A phenylalanine on a β-strand is the one aromatic residue at the binding site of this winged helix DNA-binding domain-containing protein, a surface formed by strands, loops and a neighbouring helix. The binder is a nanobody, numbered sequentially along its chain rather than by an antibody convention. Every structure and effect described here comes from evaluating a predicted interface, not from measurement.

Target sequence: MYNELDPVLSTPVRLAVVSALIKMKQADFSYLMEITKTTQGNLSHQLKKLNEAEYIEVIKTFKGNYPHTICKLTAKGRKAFEKYVEDIKKYLHL

Starting nanobody: DVQLVESGGGLVQPGGSLRLSCAASESSFRAFSWAWYRQGPGEQRELVAVITSDGTANYADSVKGRFTISRDNAKNMVYLLMSNLRPEDTAVYYCNRQNRDPWGQGTQVTVSS

Predicted complex (target, then binder):
């Protein structure tokens, strides 16, 4: 049975962000730019989508005297990713 | 939905101290970062301090060394200890989770010059 894949996670940028955050305590915007290789505007848009779904927490904070944005995976996001992995395994015959 | 109740504001002299409290009705309180914001007369709301779920705190340059943010996960409380207060710190102070609606009514801090 092919279950419907979570549409929030069914884009390369959003999937990559959540996948990276599985392994990391947190990630900043510049790191996420590096690993997703997308534009600043697109990454910002995709992080907003993930935040609206409550899969990630987008934290406005400071690094030294400068504004800084970091992202962390929520428990809901972790569960959604784990389900996505199980669902996609059927598509991949795993 | 989240309900937020800020308290502890008041009138103080320059150099004085206040401790602000924020009661958050959020079942996942410990999982999230919390922050204090302030808004002076005719000004935009600005981030003052943030504390992450692991207890790491960061501050705006204007308040470093004077303000301390903390949290009590057992009581769903966020605190802001303000010391060596200046007239420029006069504002309504709000706590919030990631600049999200809804906001509380805030608590007024007034530092007399």
């Amino acid at each position: 049975m092919y279950n419907e894949l979570d549409p929030v996670l069914s884009t390369p940028v959003r999937l990559a962000v959540v996948s990276a955050l599985i392994k990391m305590k947190q990630a900043d915007f510049s790191y996420l730019m590096e690993i997703t290789k997308t534009t600043q505007g697109n990454l910002s848009h995709q992080l907003k989508k993930l935040n609206e779904a409550e899969y990630i927490e987008v934290i406005k904070t400071f690094k030294g005297n400068y504004p800084h944005t970091i992202c962390k995976l929520t428990a809901k996001g972790r569960k959604a990713f784990e389900k996505y992995v199980e669902d996609i395994k059927k598509y991949l015959h795993l | 939905d989240v309900q937020l109740v800020e308290s502890g504001g008041g009138l103080v002299q320059p150099g004085g101290s206040l401790r602000l409290s924020c009661a958050a009705s959020e079942s996942s309180f410990r999982a999230f970062s919390w922050a204090w914001y302030r808004q002076g007369p005719g000004e935009q709301r600005e981030l003052v301090a943030v504390i992450t779920s692991d207890g790491t705190a960061n501050y705006a340059d204007s308040v470093k060394g004077r303000f301390t943010i903390s949290r009590d996960n057992a009581k769903n409380m966020v605190y802001l200890l303000m010391s060596n207060l200046r007239p420029e710190d006069t504002a309504v102070y709000y706590c919030n989770r990631q600049n999200r609606d809804p906001w509380g009514q805030g608590t007024q801090v007034t530092v007399s010059s």

The phenylalanine is target Phe62. In the starting complex, the nanobody's framework Leu47 lies across target Lys60, Thr61 and Phe62, and its Asn58 and Ala60 also meet the ring. In CDR1, Phe32 and Ser33 engage target Glu57, while in CDR2, Ser53 and Asp54 pair with target Lys72 and Lys25, respectively. This design is the first lead, and each mutant is built on, and compared with, the current lead.

Gln98Gly+Arg100Phe, in CDR3, raises predicted binding. Gln98 gives up its contact with target Glu57 and its hydrogen bond to the backbone of target Val58. Whereas Arg100 only grazes the target, Phe100 rests against its Lys48, Asn51 and Val58, where a ring can plausibly cover the valine and the lysine's hydrocarbon stem. The nanobody also shifts, bringing CDR1 onto target Glu54 and breaking the salt bridge to target Lys25, so no single change can take the credit. This mutant becomes the current lead.

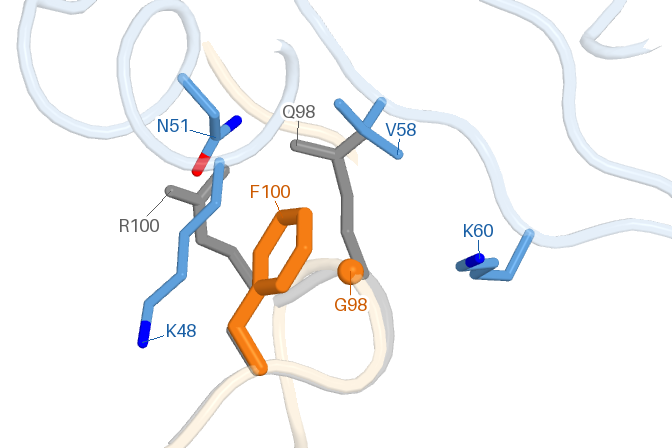
Gln98Gly+Arg100Phe near target Lys48, Asn51, Val58 and Lys60, with the old binder laid onto the new pose, old side chains gray, new ones orange and target residues blue. Only one of the repeated predictions is pictured each time, with dashes for its possible hydrogen bonds; the text counts only contacts that most of the models share.

With Val50Ile+Asp101Glu in place, the binder is predicted to fall far short of the current lead. In the lead, Val50 of CDR2 sits against target Thr61, and Asp101 of CDR3 only skims target Lys48. Each mutation adds just one carbon, yet the mutant cannot be placed reliably on the target, leaving no new contacts to explain the loss.

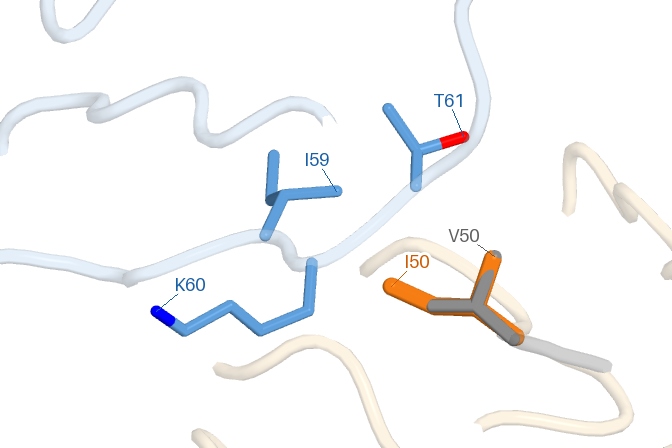
Val50Ile beside target Ile59, Lys60 and Thr61.

The computed affinity of Ser28Asn+Ala31Ile, in CDR1, comes out far ahead. Asn28 keeps the hydrogen bond that serine makes to target Glu54. Ala31 scarcely reaches the target, but Ile31 leans on the same glutamate, perhaps covering its aliphatic portion while the carboxylate retains a polar partner. The gain comes despite a lost backbone hydrogen bond between binder Ser33 and target Glu57. Both mutations are carried forward.

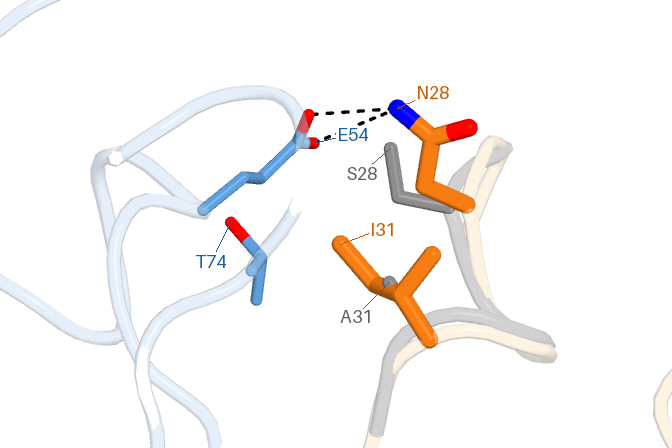
Ser28Asn+Ala31Ile with target Glu54 and Thr74.

With Asn99Phe+Phe100Arg, modelled binding is much weaker than for the current lead. In that design, Phe100 covers target Leu47, Lys48, Asn51 and Val58, a group referred to below as the patch, and Asn99 touches target Lys60. The new Phe99 reaches target Leu47, Lys48, Val58 and Lys60, but Arg100 finds no lasting partner. A ring one position earlier apparently cannot compensate, and a positive charge may be unwelcome near the two lysines.

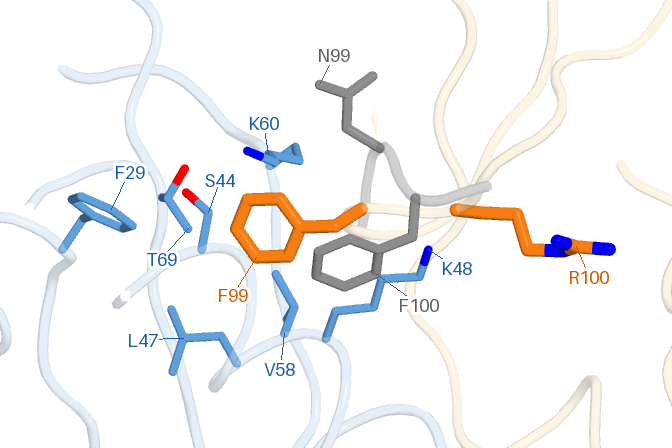
Asn99Phe+Phe100Arg among target Leu47, Lys48, Val58 and Lys60.

Val50Asp+Gly98Glu is predicted to be far worse, and yields no dependable arrangement of the complex. In the current lead, Val50 contacts target Lys60 and Thr61, while Gly98 passes lightly over target Val58 and Lys60. Acids might seem natural partners for the lysine, but the cost of stripping water from them at an interface could outweigh that attraction.

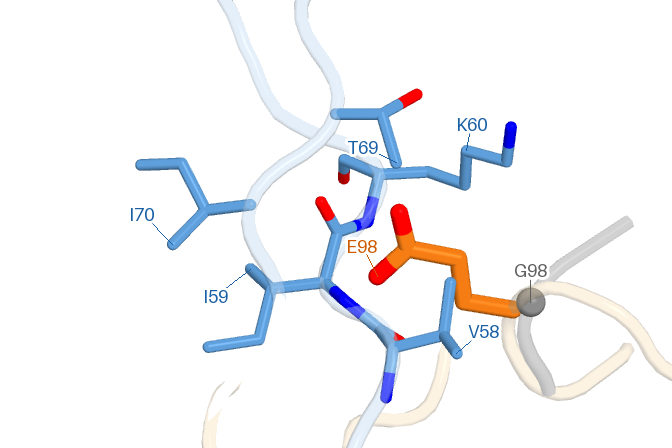
Gly98Glu near target Val58, Ile59 and Lys60, with the mutant laid onto the earlier design's pose.

Asn58Asp+Phe100Gln sharply reduces expected binding. In CDR2, Asp58 meets target Phe62 more fully than the asparagine does. Gln100 keeps a contact with target Lys48 and forms a hydrogen bond to target Asn51, but it no longer covers target Leu47 or Val58, and binder Arg97 loses its own bond to Asn51. A polar contact seems a poor exchange for nonpolar coverage here, although the added charge at position 58 may contribute.

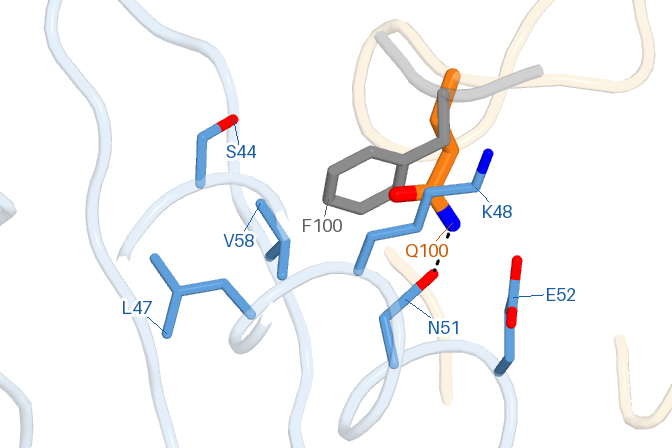
Phe100Gln with target Leu47, Lys48, Asn51 and Val58.

Carrying Thr52Ser+Gly98Thr, the binder greatly underperforms the current lead in prediction, and its position on the target is uncertain. Thr52 of CDR2 ordinarily rests on target Ile59, and serine lacks the methyl group suited to that contact. Threonine at 98 also restricts a backbone that glycine leaves flexible. Either could be responsible.

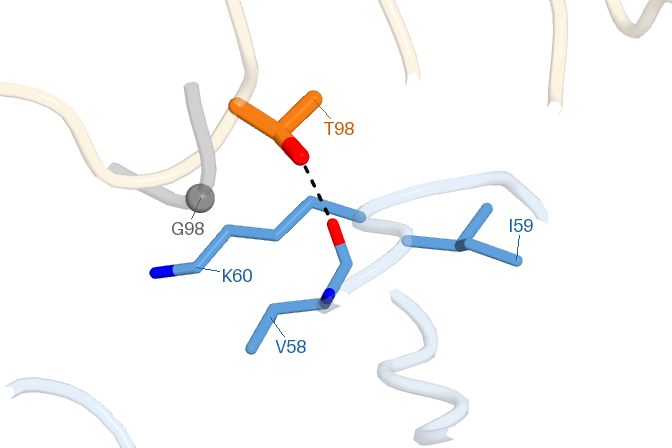
Gly98Thr beside target Val58, Ile59 and Lys60.

The predicted affinity of Ser33Val+Gly98Arg comes out far behind, again without a trustworthy model of the complex. Ser33 lies against target Glu57 and Ile59, so valine would remove a hydroxyl from beside an acid. Arg98 would bring bulk and positive charge close to target Lys60. These remain possible causes only.

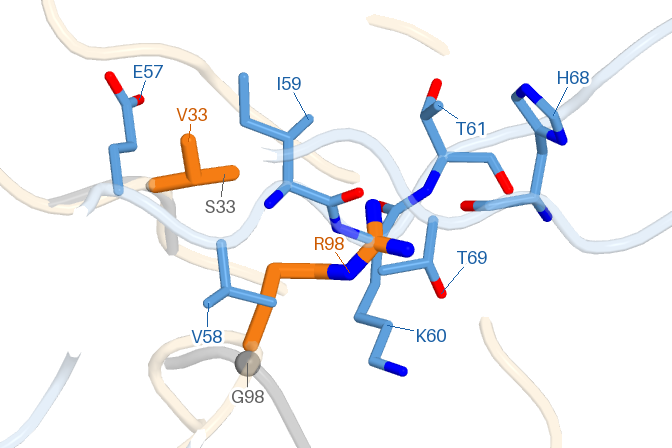
Ser33Val+Gly98Arg near target Glu57, Val58, Ile59 and Lys60, with the mutant laid onto the earlier design's pose.

With Arg97Lys+Asn99Gly, computed binding is stronger than for the current lead. The contacts do not account for this: Lys97 only brushes target Asn51, to which arginine makes a hydrogen bond, and Gly99 largely withdraws from target Lys60. One possibility is that consecutive glycines let CDR3 present Phe100 with less strain. The mutant takes over as the current lead.

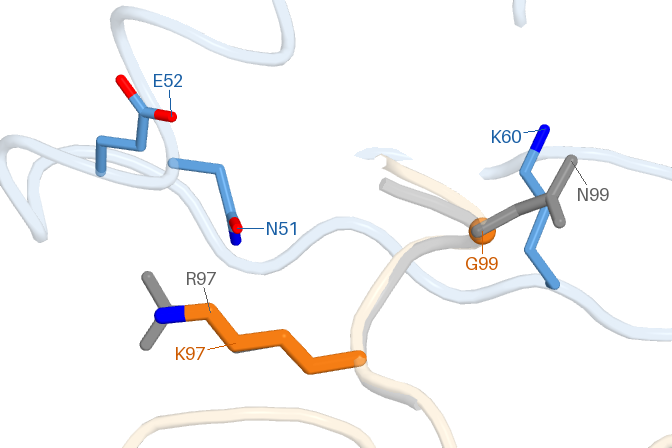
Arg97Lys+Asn99Gly with target Asn51, Glu52 and Lys60.

Tyr59Phe+Gly99Val is predicted to be much worse. Position 59, in CDR2, remains at the fringe of target Phe62 with either ring, and Val99 makes fuller contact with target Lys60 than glycine does. The added contact brings no net benefit, which would fit a need for flexibility at 99, though the missing tyrosine hydroxyl could also matter.

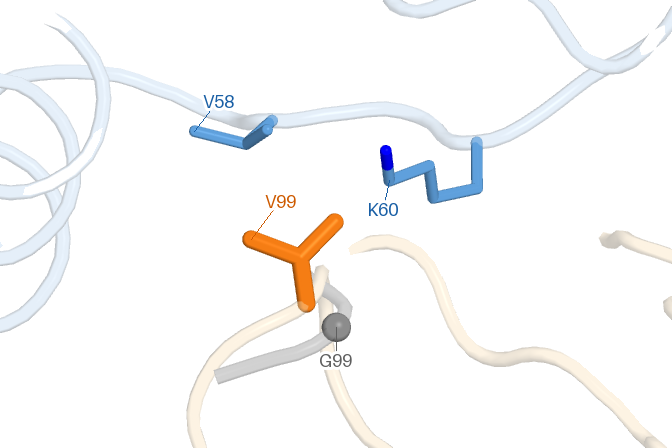
Gly99Val beside target Val58 and Lys60.

Lys97Ser+Gly99Tyr lowers modelled binding substantially. Ser97 trades a marginal contact with target Asn51 for one with target Val58. Tyr99 spreads over target Leu47, Lys48, Val58 and Lys60, while Phe100 loses the first three of these. Binder Ser33 regains its backbone hydrogen bond to target Glu57, but the two rings appear to compete for one surface, and the ring at 99 seems to use it less well.

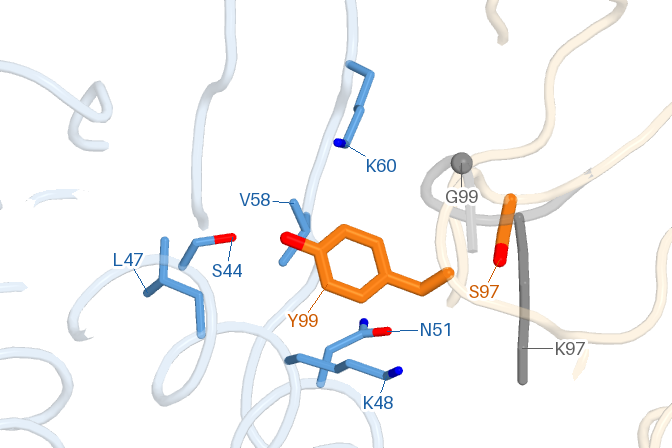
Lys97Ser+Gly99Tyr with target Leu47, Lys48, Val58 and Lys60, the old binder laid onto the new pose.

With Val50Leu+Phe100Tyr in place, the binder is expected to trail the current lead by a wide margin. Leu50 contacts target Thr61 and Phe62, in place of valine's Lys60 and Thr61. Tyr100 holds target Lys48 and Val58 but lets go of Leu47 and Asn51, suggesting that even one hydroxyl alters how the ring sits. Either rearrangement could contribute.

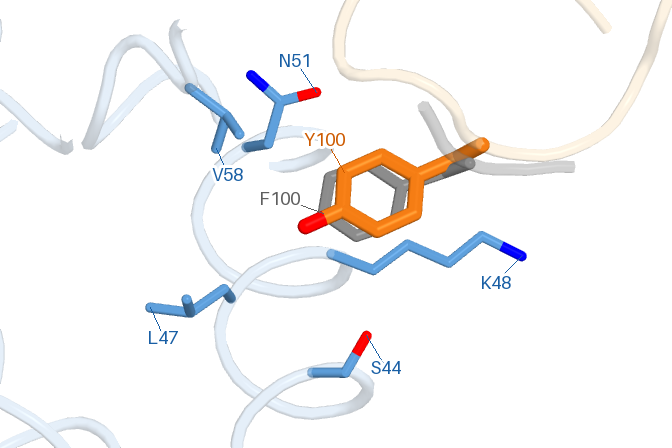
Phe100Tyr with target Leu47, Lys48, Asn51 and Val58.

The computed affinity of Gly98Asp+Phe100Tyr comes out behind. Asp98 forms hydrogen bonds to target Asn51 and the backbone of target Val58, so this position can accommodate a side chain. Binder Ser33 also bonds to that backbone, and binder Asp54 gains a salt bridge to target Lys72. However, Tyr100 again misses target Leu47, and the binder's Leu47 and Val50 both lose target Lys60. The polar gains apparently fail to repay the lost packing.

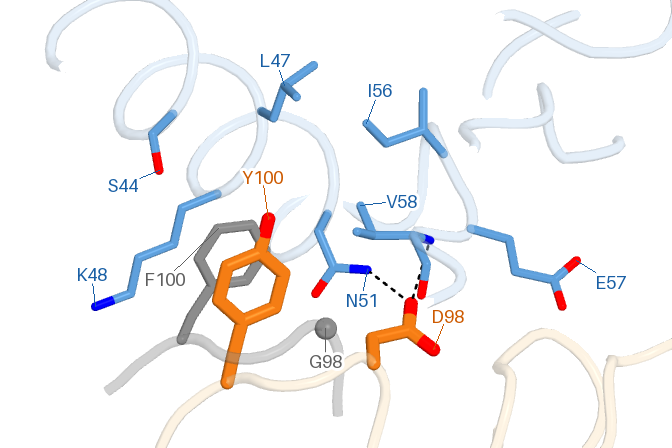
Gly98Asp+Phe100Tyr with target Leu47, Lys48, Asn51 and Val58.

With Gly98Arg+Phe100Tyr, predicted binding is far weaker than for the current lead, and no credible binding geometry emerges. This mutant differs from the previous one only at 98, so alongside Tyr100, arginine is tolerated less well than aspartate. Its length, or its charge near target Lys60, is a likely reason.

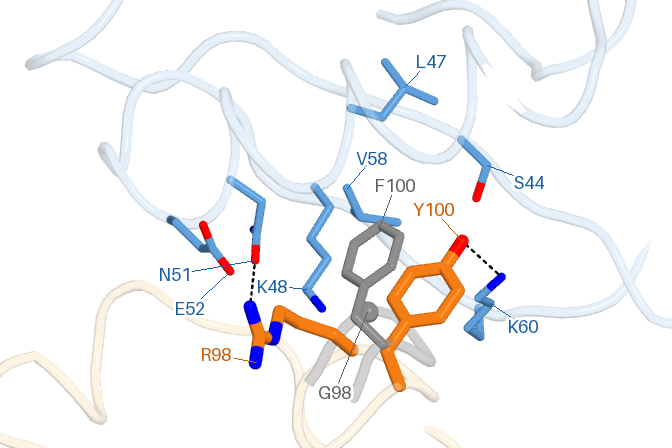
Gly98Arg+Phe100Tyr near target Lys48, Asn51, Val58 and Lys60.

Thr52Ser+Phe100Lys is predicted to be considerably worse, with the nanobody's placement unresolved. The mutations remove a methyl group beside target Ile59 and the ring covering the patch, the latter replaced by a positive charge near target Lys48. Two nonpolar contacts are probably compromised at once.

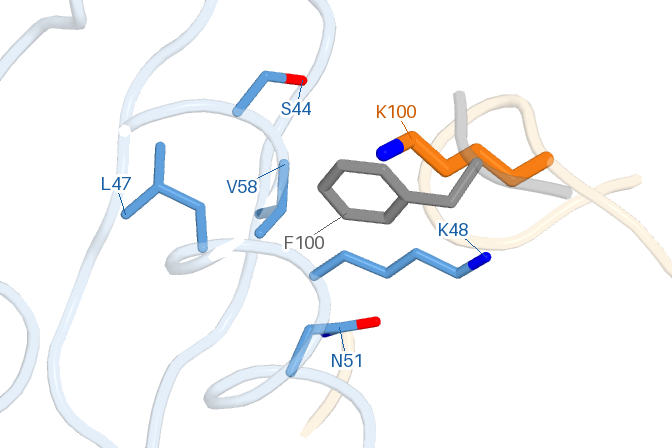
Phe100Lys near target Leu47, Lys48, Asn51 and Val58.

Ser53Thr+Gly98Tyr greatly diminishes expected binding and likewise leaves the complex ill defined. In the current lead, Ser53 of CDR2 bonds to target Glu57 through both its backbone and its side chain. An extra methyl might disturb that geometry, or Tyr98 might crowd target Val58 and Lys60; the pair cannot distinguish these explanations.

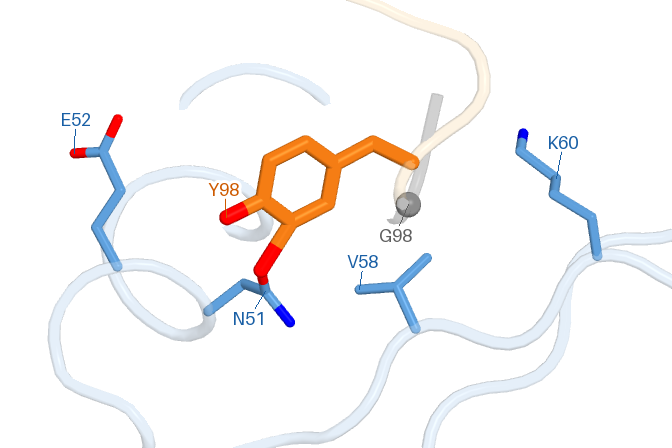
Gly98Tyr near target Asn51, Val58 and Lys60.

The best design overall therefore combines Ser28Asn+Ala31Ile+Arg97Lys+Gln98Gly+Asn99Gly+Arg100Phe. Its interface is modelled with confidence, and its predicted binding is far better than that of the starting nanobody.

Final nanobody: DVQLVESGGGLVQPGGSLRLSCAASESNFRIFSWAWYRQGPGEQRELVAVITSDGTANYADSVKGRFTISRDNAKNMVYLLMSNLRPEDTAVYYCNKGGFDPWGQGTQVTVSS

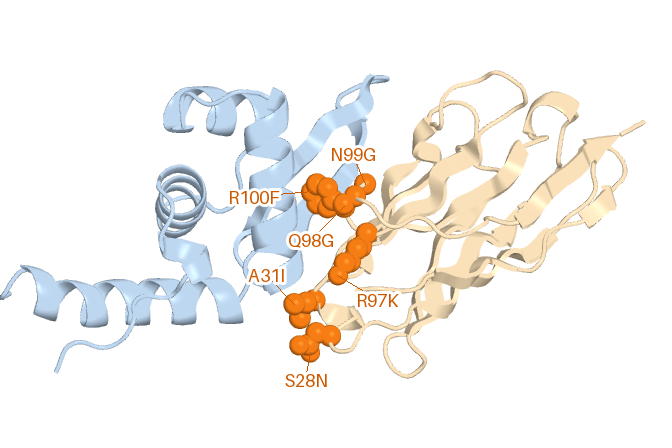
The final complex, with the target pale blue, the binder pale orange and side chains that differ from the start shown as orange spheres.

Although every mutation was assessed as part of a pair, the predictions consistently favor phenylalanine at binder position 100, covering target Leu47, Lys48, Asn51 and Val58, with glycines at 98 and 99 and lysine at 97. In CDR1 they favor a hydrogen-bonding Asn28 and a nonpolar Ile31 around target Glu54, with Phe32 against target Asn51 and Glu54; binder Glu26 remains a potentially repulsive neighbour of that glutamate. Along the target's strand, they favor keeping small hydroxyl-bearing residues at binder positions 33, 52 and 53 facing target Glu57 and Ile59, and the binder's nonpolar Leu47, Val50 and Ala60 over target Lys60, Thr61 and Phe62. They disfavor charged or polar replacements at 100, tyrosine included, a competing ring at 99, larger residues at 98, replacement of Val50, and hydrogen bonds gained at the expense of nonpolar packing.